The target is a GNAT family N-acetyltransferase from the Terrabacteria group.

Target sequence: MEDLRVRVATPADGEVIAAVLTASWGGTLMVGHSTVYDALELPALLAERDSEVVGLLTYALGRDGLEVVTLDATVPRIGVGSALLAAAADTARDAGAERVWLVTTNDNLDALRFYQRRGMRIVDVSPGAVDAARSLKPSIPATGAYGIPLHDEITLELRL

Starting minibinder sequence: SRLFEIYAELFEFFLEARDYDRARKTIRAFRLVAPDSPESRRFLAERIAEAEKALAAASDEGDRDDLRDLLNLLRRKQYGGYGLYPQD

The predicted pose of the binder on its target:
Amino acid sequence: MEDLRVRVATPADGEVIAAVLTASWGGTLMVGHSTVYDALELPALLAERDSEVVGLLTYALGRDGLEVVTLDATVPRIGVGSALLAAAADTARDAGAERVWLVTTNDNLDALRFYQRRGMRIVDVSPGAVDAARSLKPSIPATGAYGIPLHDEITLELRL
Amino acid sequence: SRLFEIYAELFEFFLEARDYDRARKTIRAFRLVAPDSPESRRFLAERIAEAEKALAAASDEGDRDDLRDLLNLLRRKQYGGYGLYPQD
Repeated sequence: MEDLRVRVATPADGEVIAAVLTASWGGTLMVGHSTVYDALELPALLAERDSEVVGLLTYALGRDGLEVVTLDATVPRIGVGSALLAAAADTARDAGAERVWLVTTNDNLDALRFYQRRGMRIVDVSPGAVDAARSLKPSIPATGAYGIPLHDEITLELRL
Repeated sequence: SRLFEIYAELFEFFLEARDYDRARKTIRAFRLVAPDSPESRRFLAERIAEAEKALAAASDEGDRDDLRDLLNLLRRKQYGGYGLYPQD
């Protein structure tokens, strides 16, 4: 069955993208590596099944490559994350970028497993980067996934 | 609040029924209607504890996978570390 497909978002998708971001993260502002993105303002890829949105990837293109800012599979375990990541790599190649990259946190073991199994490699660790962000935004929790103390940022990349 | 009680009851019902798709939909619907607040953060923390208890008790690998996906959704943060959801 070949009903999962990925397409480029257009301005007409703004409401559905805002809803997905809010339903998944509670808002559209994303923070990391000393940067604040409004993910709603970024270019996006949508995964669809039977005309229903089942996933979203937002990204930023820059001189350092294509950065994945959010990746969300709203229906798990049907290949949405893999399809979105592959489409981001195609987008990056078409734009002449040399890599796809992203930042996650030290507690996000599921992300580390997912991305490494798909050929991304750890290329940097910023010890204490979350601690620094918490000094500015005290609402950032002290403890993350699996009971792991939340401290550090980890950068992964796929060379193209 | 009354709204938070309704969402908590729905979440518990779906979790006990092992209807993890509807449990996730309950959390997404909650986030659409509830602004970020100390109360909404406490609501989510309580749902995390319930899902962790269910995961600790689960023996079926399919249930364990679904509970991990549910916990991933519950733990998402707008700050620090991008809440990337890497399910395949």

All structures and binding effects described here are model predictions, and experiments might show otherwise.

## Trial 1: K77L

If K77L is made, the binder is predicted to bind the target less well. Binder Lys77, in the loop after helix 4, lies against target Pro141, whereas leucine settles against target Ser24 and Trp25. Binder Gly81 gains a backbone hydrogen bond with that tryptophan, but binder Arg31 loses its hold on target Ala23 and Ser24. The leucine seems to find its new site at the expense of an existing contact. The starting design remains the incumbent.

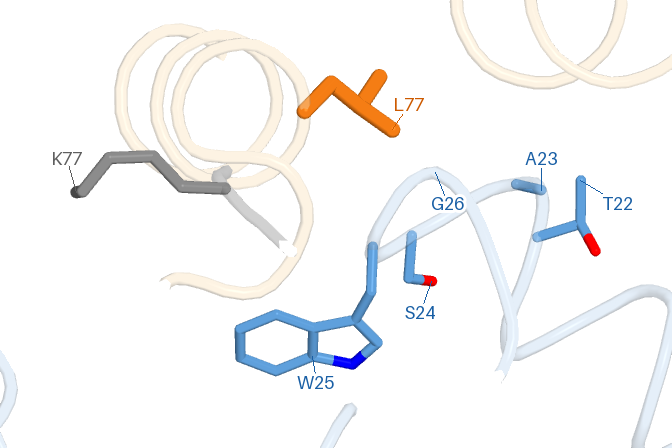
K77L near target Ser24 and Trp25, with the old binder laid onto the new pose, the old side chain in gray, the new in orange and target residues in blue. These views use one predicted model apiece and draw its polar contacts as dashes; some don't hold up in repeat predictions, and the text doesn't count them.

## Trial 2: L73A

L73A is expected to weaken the complex greatly, and it is discarded. Binder Leu73, in helix 4, only grazes target Ala23 and Ser24, and alanine makes no lasting contact. So small a loss at the interface does not explain the result. The leucine may instead support the binder's own packing.

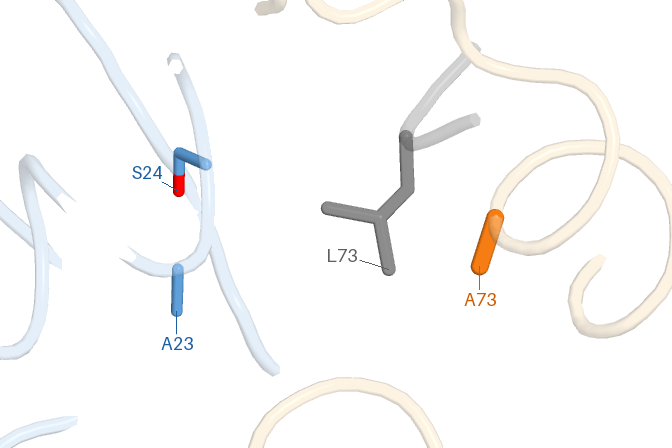
L73A beside target Ala23 and Ser24.

## Trial 3: R28A

As a result of R28A, predicted affinity falls sharply. Binder Arg28 extends from helix 2 to rest against target Ala23 and Thr74, while alanine merely brushes Ala23. Arginine's long side chain probably bridges two segments of the target that a methyl group cannot span. The incumbent stands.

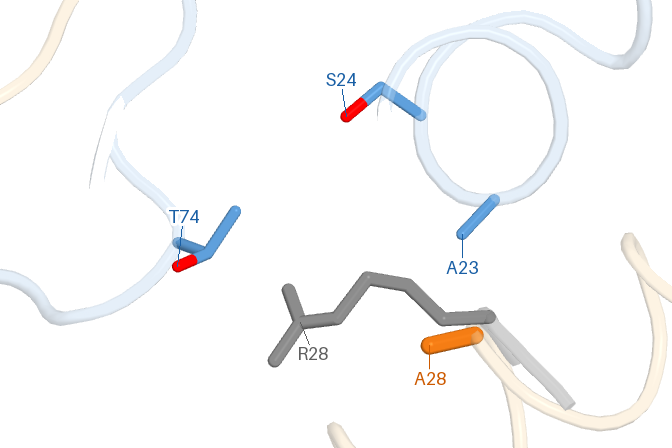
R28A with target Ala23, Ser24 and Thr74.

## Trial 4: R28K

Modelled binding with R28K worsens greatly, so this edit is also dropped. Where binder Arg28 meets target Ala23 and Thr74, the lysine variant cannot be placed on the target with confidence. Positive charge alone therefore appears insufficient, and arginine's extra reach or flat guanidinium group may be what matters.

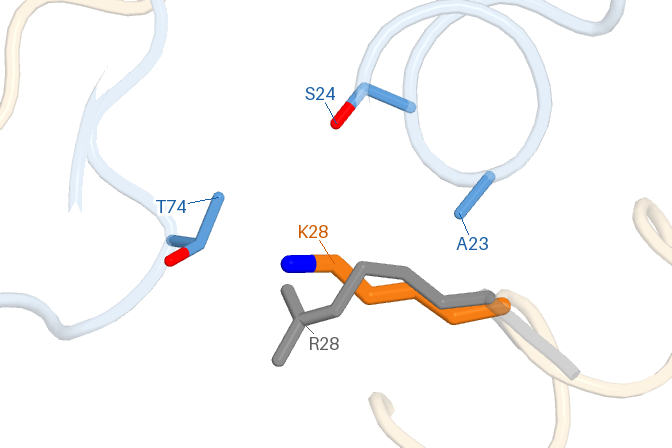
R28K with target Ala23, Ser24 and Thr74.

## Trial 5: R28P

If R28P is made, the binder is expected to bind far less well. Proline keeps the contact with target Ala23 but not with Thr74. Although binder Asn72 now reaches target Tyr146, binder Arg24 leaves target Pro76, binder Arg31 stops resting on target Ser24, and the salt bridge from binder Asp69 to target Arg77 breaks. Proline lacks arginine's reach and may also distort helix 2. The incumbent keeps Arg28.

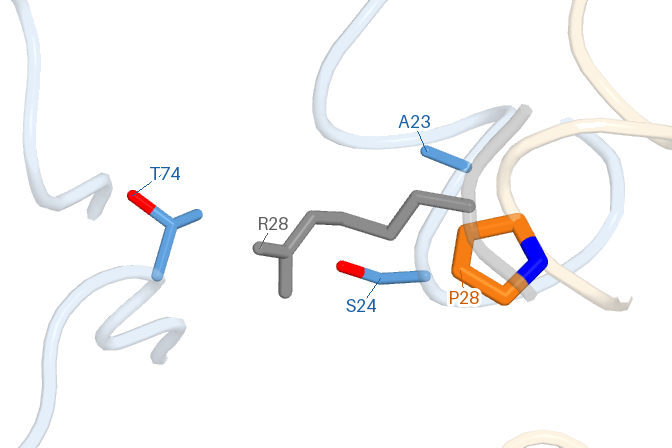
R28P with target Ala23, Ser24 and Thr74.

## Trial 6: Y82P

Y82P is expected to leave the strength of the complex about unchanged. Binder Tyr82, in the C-terminal loop, touches target Val31, whereas proline lies along target Val68 to Leu71 and against Leu102 and Tyr115. Binder Gln78 gains contacts with target Leu29 and Met30, while binder Arg76 loses its hydrogen bond to target Ser24. The largely nonpolar site suits a proline ring, yet the added contacts bring no clear benefit, and the edit is not carried forward.

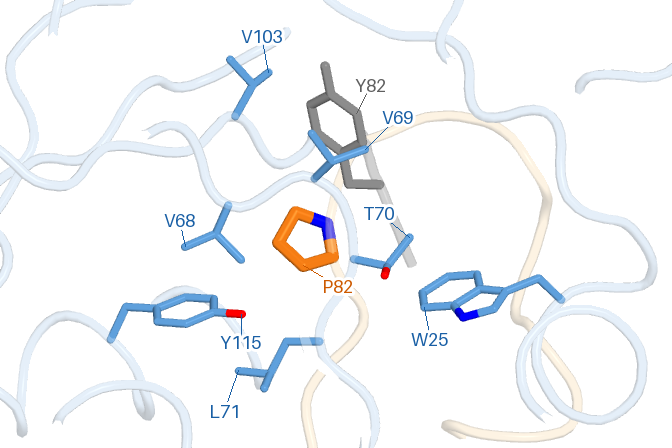
Y82P among target Val68 to Leu71 and Tyr115, with the old binder laid onto the new pose.

## Trial 7: G80T

As a result of G80T, computed affinity decreases. Binder Gly80, in the same loop, forms a backbone hydrogen bond with target Val31, but threonine only skims target Val31 and Lys137. Binder Asp88 gains backbone bonds to target Gly79 and Val80, while binder Arg31, Arg75 and Arg76 each lose contact with a target partner. A branched side chain plausibly hinders the close backbone approach that glycine allows. The incumbent is retained.

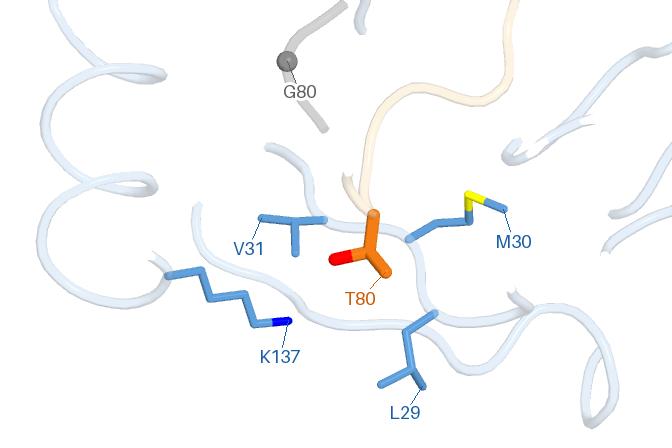
G80T near target Leu29, Met30, Val31 and Lys137, with the old binder laid onto the new pose.

## Trial 8: L32F

Predicted binding with L32F worsens. Binder Leu32, in helix 2, fits against the small side chains of target Ala19, Thr22 and Ala23, and phenylalanine finds no stable contact. Binder Arg31 also detaches from target Ala23 and Ser24, and new interactions, including a hydrogen bond from binder Asp36 to target Ser139, apparently fail to compensate. A rigid ring may fit this helical surface poorly. The edit is set aside.

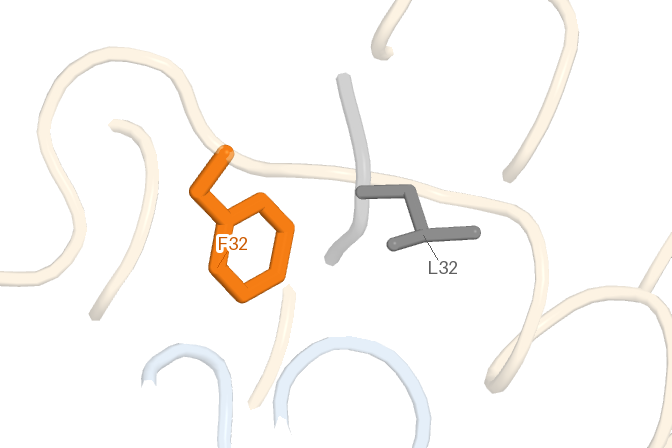
L32F, with the old binder laid onto the new pose and no target residue close enough to draw.

## Trial 9: L32W

If L32W is made, the binder is predicted to bind much less well. Tryptophan likewise gives up the leucine's contacts with target Ala19, Thr22 and Ala23. Binder Arg31 again parts from target Ser24, although binder Lys77 gains a hydrogen bond to the backbone of target Ala23. That the larger ring fares worse suggests a limit on bulk here, and the incumbent keeps Leu32.

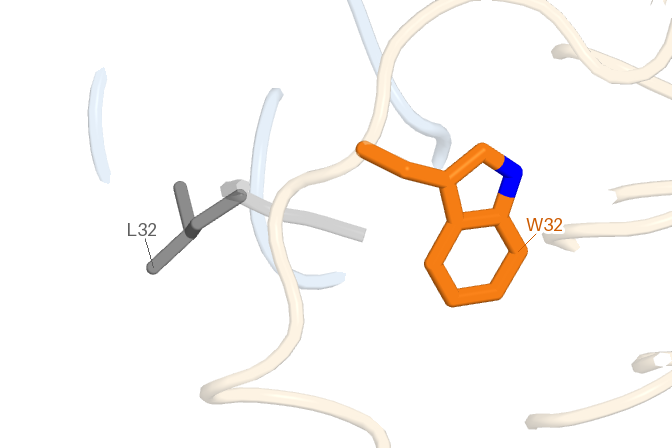
L32W, with the old binder laid onto the new pose and no target residue within drawing range.

## Trial 10: P86G

P86G is expected to strengthen the complex, and the variant becomes the incumbent. Binder Pro86, near the end of the loop, sits against target Ala111 and Phe114, while glycine makes only glancing contact with target Arg77 and Arg113. The pose shifts, however. Binder Gln78 gains a hydrogen bond to the backbone of target Leu29, and binder Tyr79 reaches target Gly32 and Thr105. In exchange, binder Arg75 and Arg76 no longer lean on target Ala145 and Ser24, respectively. Glycine's flexibility probably lets the rest of the loop seat itself better.

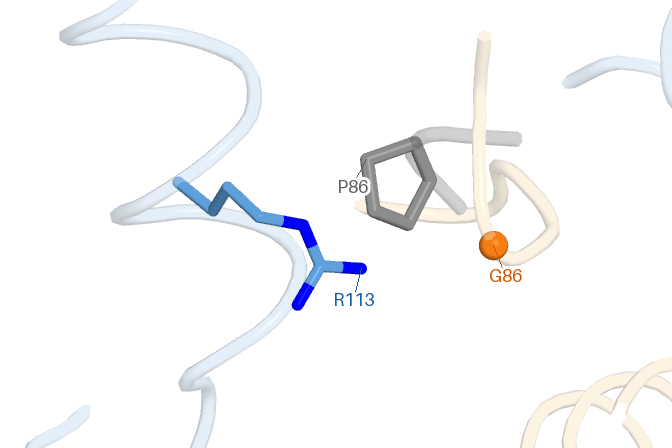
P86G near target Arg113, with the old binder laid onto the new pose.

## Trial 11: K77L on the P86G design

As a result of K77L in this new background, predicted affinity drops steeply. Binder Lys77 now forms a salt bridge with target Asp107 and lies against target Pro141 and Leu150, which suits both its charged tip and its aliphatic stem. Leucine cannot pair with the aspartate and again moves to target Ser24 and Trp25. The pose shifts, and binder Arg31 and Arg76 lose their hydrogen bonds to that serine. The forfeited salt bridge may explain why the penalty exceeds that in trial 1. The edit is rejected.

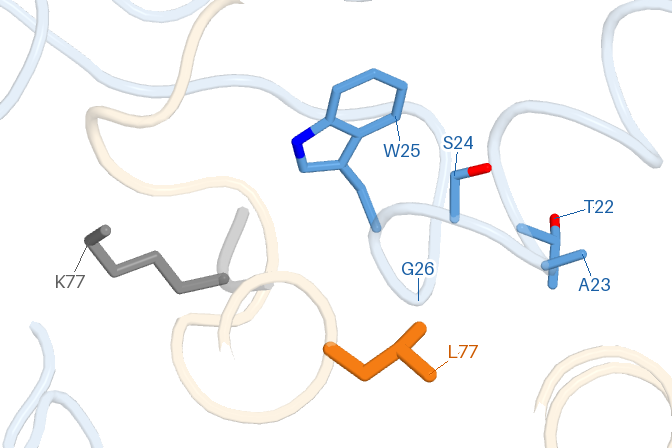
K77L beside target Thr22 to Gly26, with the old binder laid onto the new pose.

## Trial 12: L73F

Computed binding with L73F worsens greatly. Binder Leu73 has only marginal contact with target Ala23 and Ser24, yet the phenylalanine variant yields no reliable pose. Since alanine also does badly, this position in helix 4 seems to need leucine's size and shape, although the interface contacts do not show why. The incumbent is unchanged.

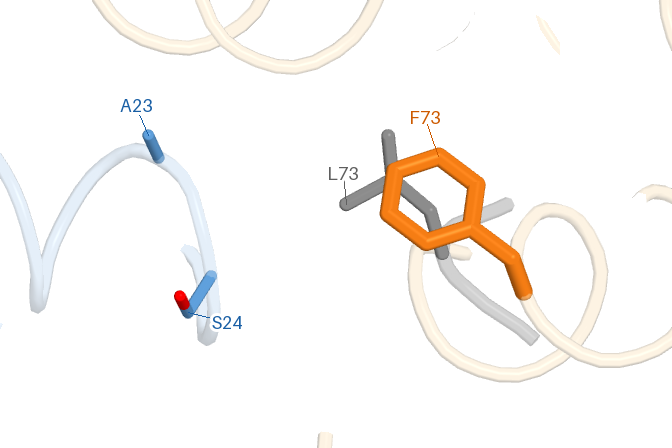
L73F beside target Ala23 and Ser24.

## Trial 13: L55Y

If L55Y is made, the binder is predicted to bind better, and the edit joins P86G in the incumbent. Neither leucine nor tyrosine at this position in helix 3 keeps contact with the target. The gains appear at the binder's C-terminus, where Gln87 hydrogen-bonds to target Arg77 and binder Asp88 forms backbone hydrogen bonds with target Ile78 and Gly79. The effect is presumably indirect, by a route that the contacts do not reveal.

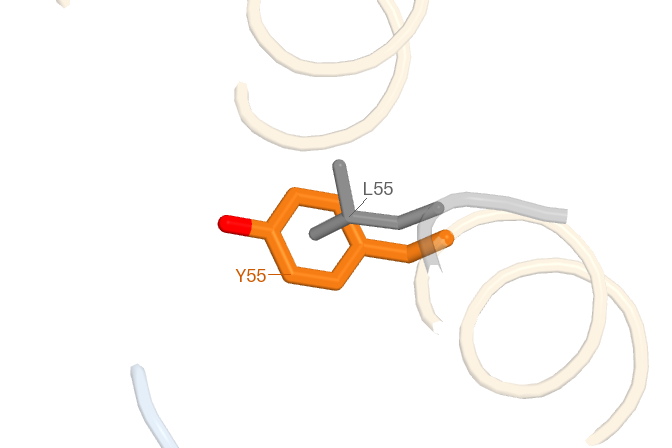
L55Y, with no target residue close enough to draw.

## Trial 14: K77L on the L55Y/P86G design

K77L is here expected to weaken the complex severely. Binder Lys77 again trades its salt bridge with target Asp107, and its contacts with target Pro141 and Leu150, for a leucine against target Ser24 and Trp25. In the shifted pose, binder Arg31 loses target Ala23 and its bond to the Ser24 backbone, and binder Arg68 approaches the like charge of target Arg113. The recurring penalty suggests that lysine helps hold the loop in register. The incumbent keeps it.

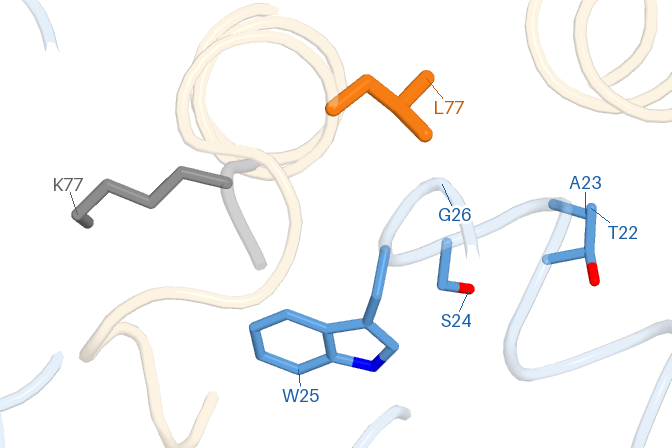
K77L near target Ala23, Ser24 and Trp25, with the old binder laid onto the new pose.

## Trial 15: Y79R

As a result of Y79R, modelled affinity decreases greatly. Binder Tyr79, in the loop, nestles among target Val31, Gly32, Thr105, Val130, Ala133 and Ile140, and hydrogen-bonds to target Glu153. The arginine variant has no dependable placement. Although arginine could in principle pair with the glutamate, this largely nonpolar pocket appears to prefer an aromatic ring with a polar tip. The edit is not kept.

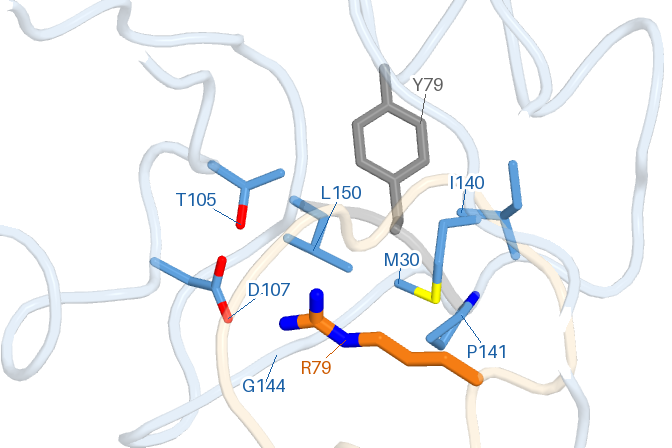
Y79R laid onto the earlier design's pose, near target Met30, Thr105, Asp107 and Ile140.

## The resulting design

The best design overall carries L55Y/P86G. It is predicted to bind far better than the starting design, and its interface is modelled with confidence.

Final sequence: SRLFEIYAELFEFFLEARDYDRARKTIRAFRLVAPDSPESRRFLAERIAEAEKAYAAASDEGDRDDLRDLLNLLRRKQYGGYGLYGQD

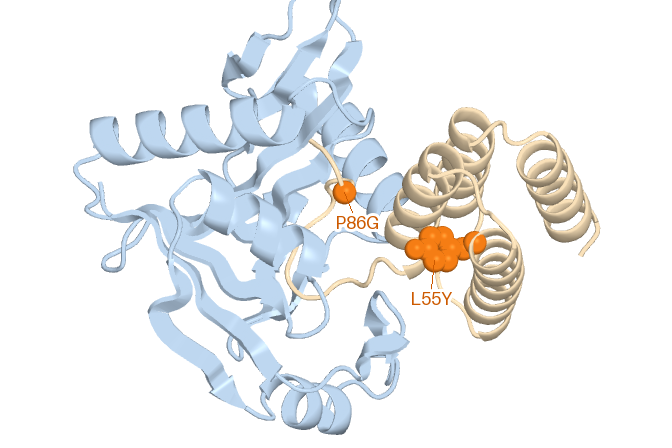
The whole final complex, with the target in pale blue, the binder in pale orange and the side chains that differ from the start as orange spheres.

The predictions favor a binder that holds this target with both a helical face and an extended loop. On helix 2, they favor arginine at position 28 to span target Ala23 and Thr74, and leucine at position 32 against target Ala19, Thr22 and Ala23. Binder Arg31 is not itself edited, but loses contacts in many of the variants predicted to be weaker. On helix 4, leucine is preferred at position 73, while binder Asp66 and Asp69 pair with target Arg77 in the final model.

In the loop, the predictions favor lysine at position 77 for target Asp107, tyrosine at 79 for the pocket beside target Glu153, and glycine at 80 for backbone pairing with target Val31. Glycine at binder position 86 and tyrosine at 55 both seem to help indirectly. Position 82 tolerates proline, at least in the starting design. The changes to avoid, by these predictions, are alanine, lysine or proline at binder position 28, aromatic bulk at 32, alanine or phenylalanine at 73, leucine at 77, arginine at 79 and threonine at 80.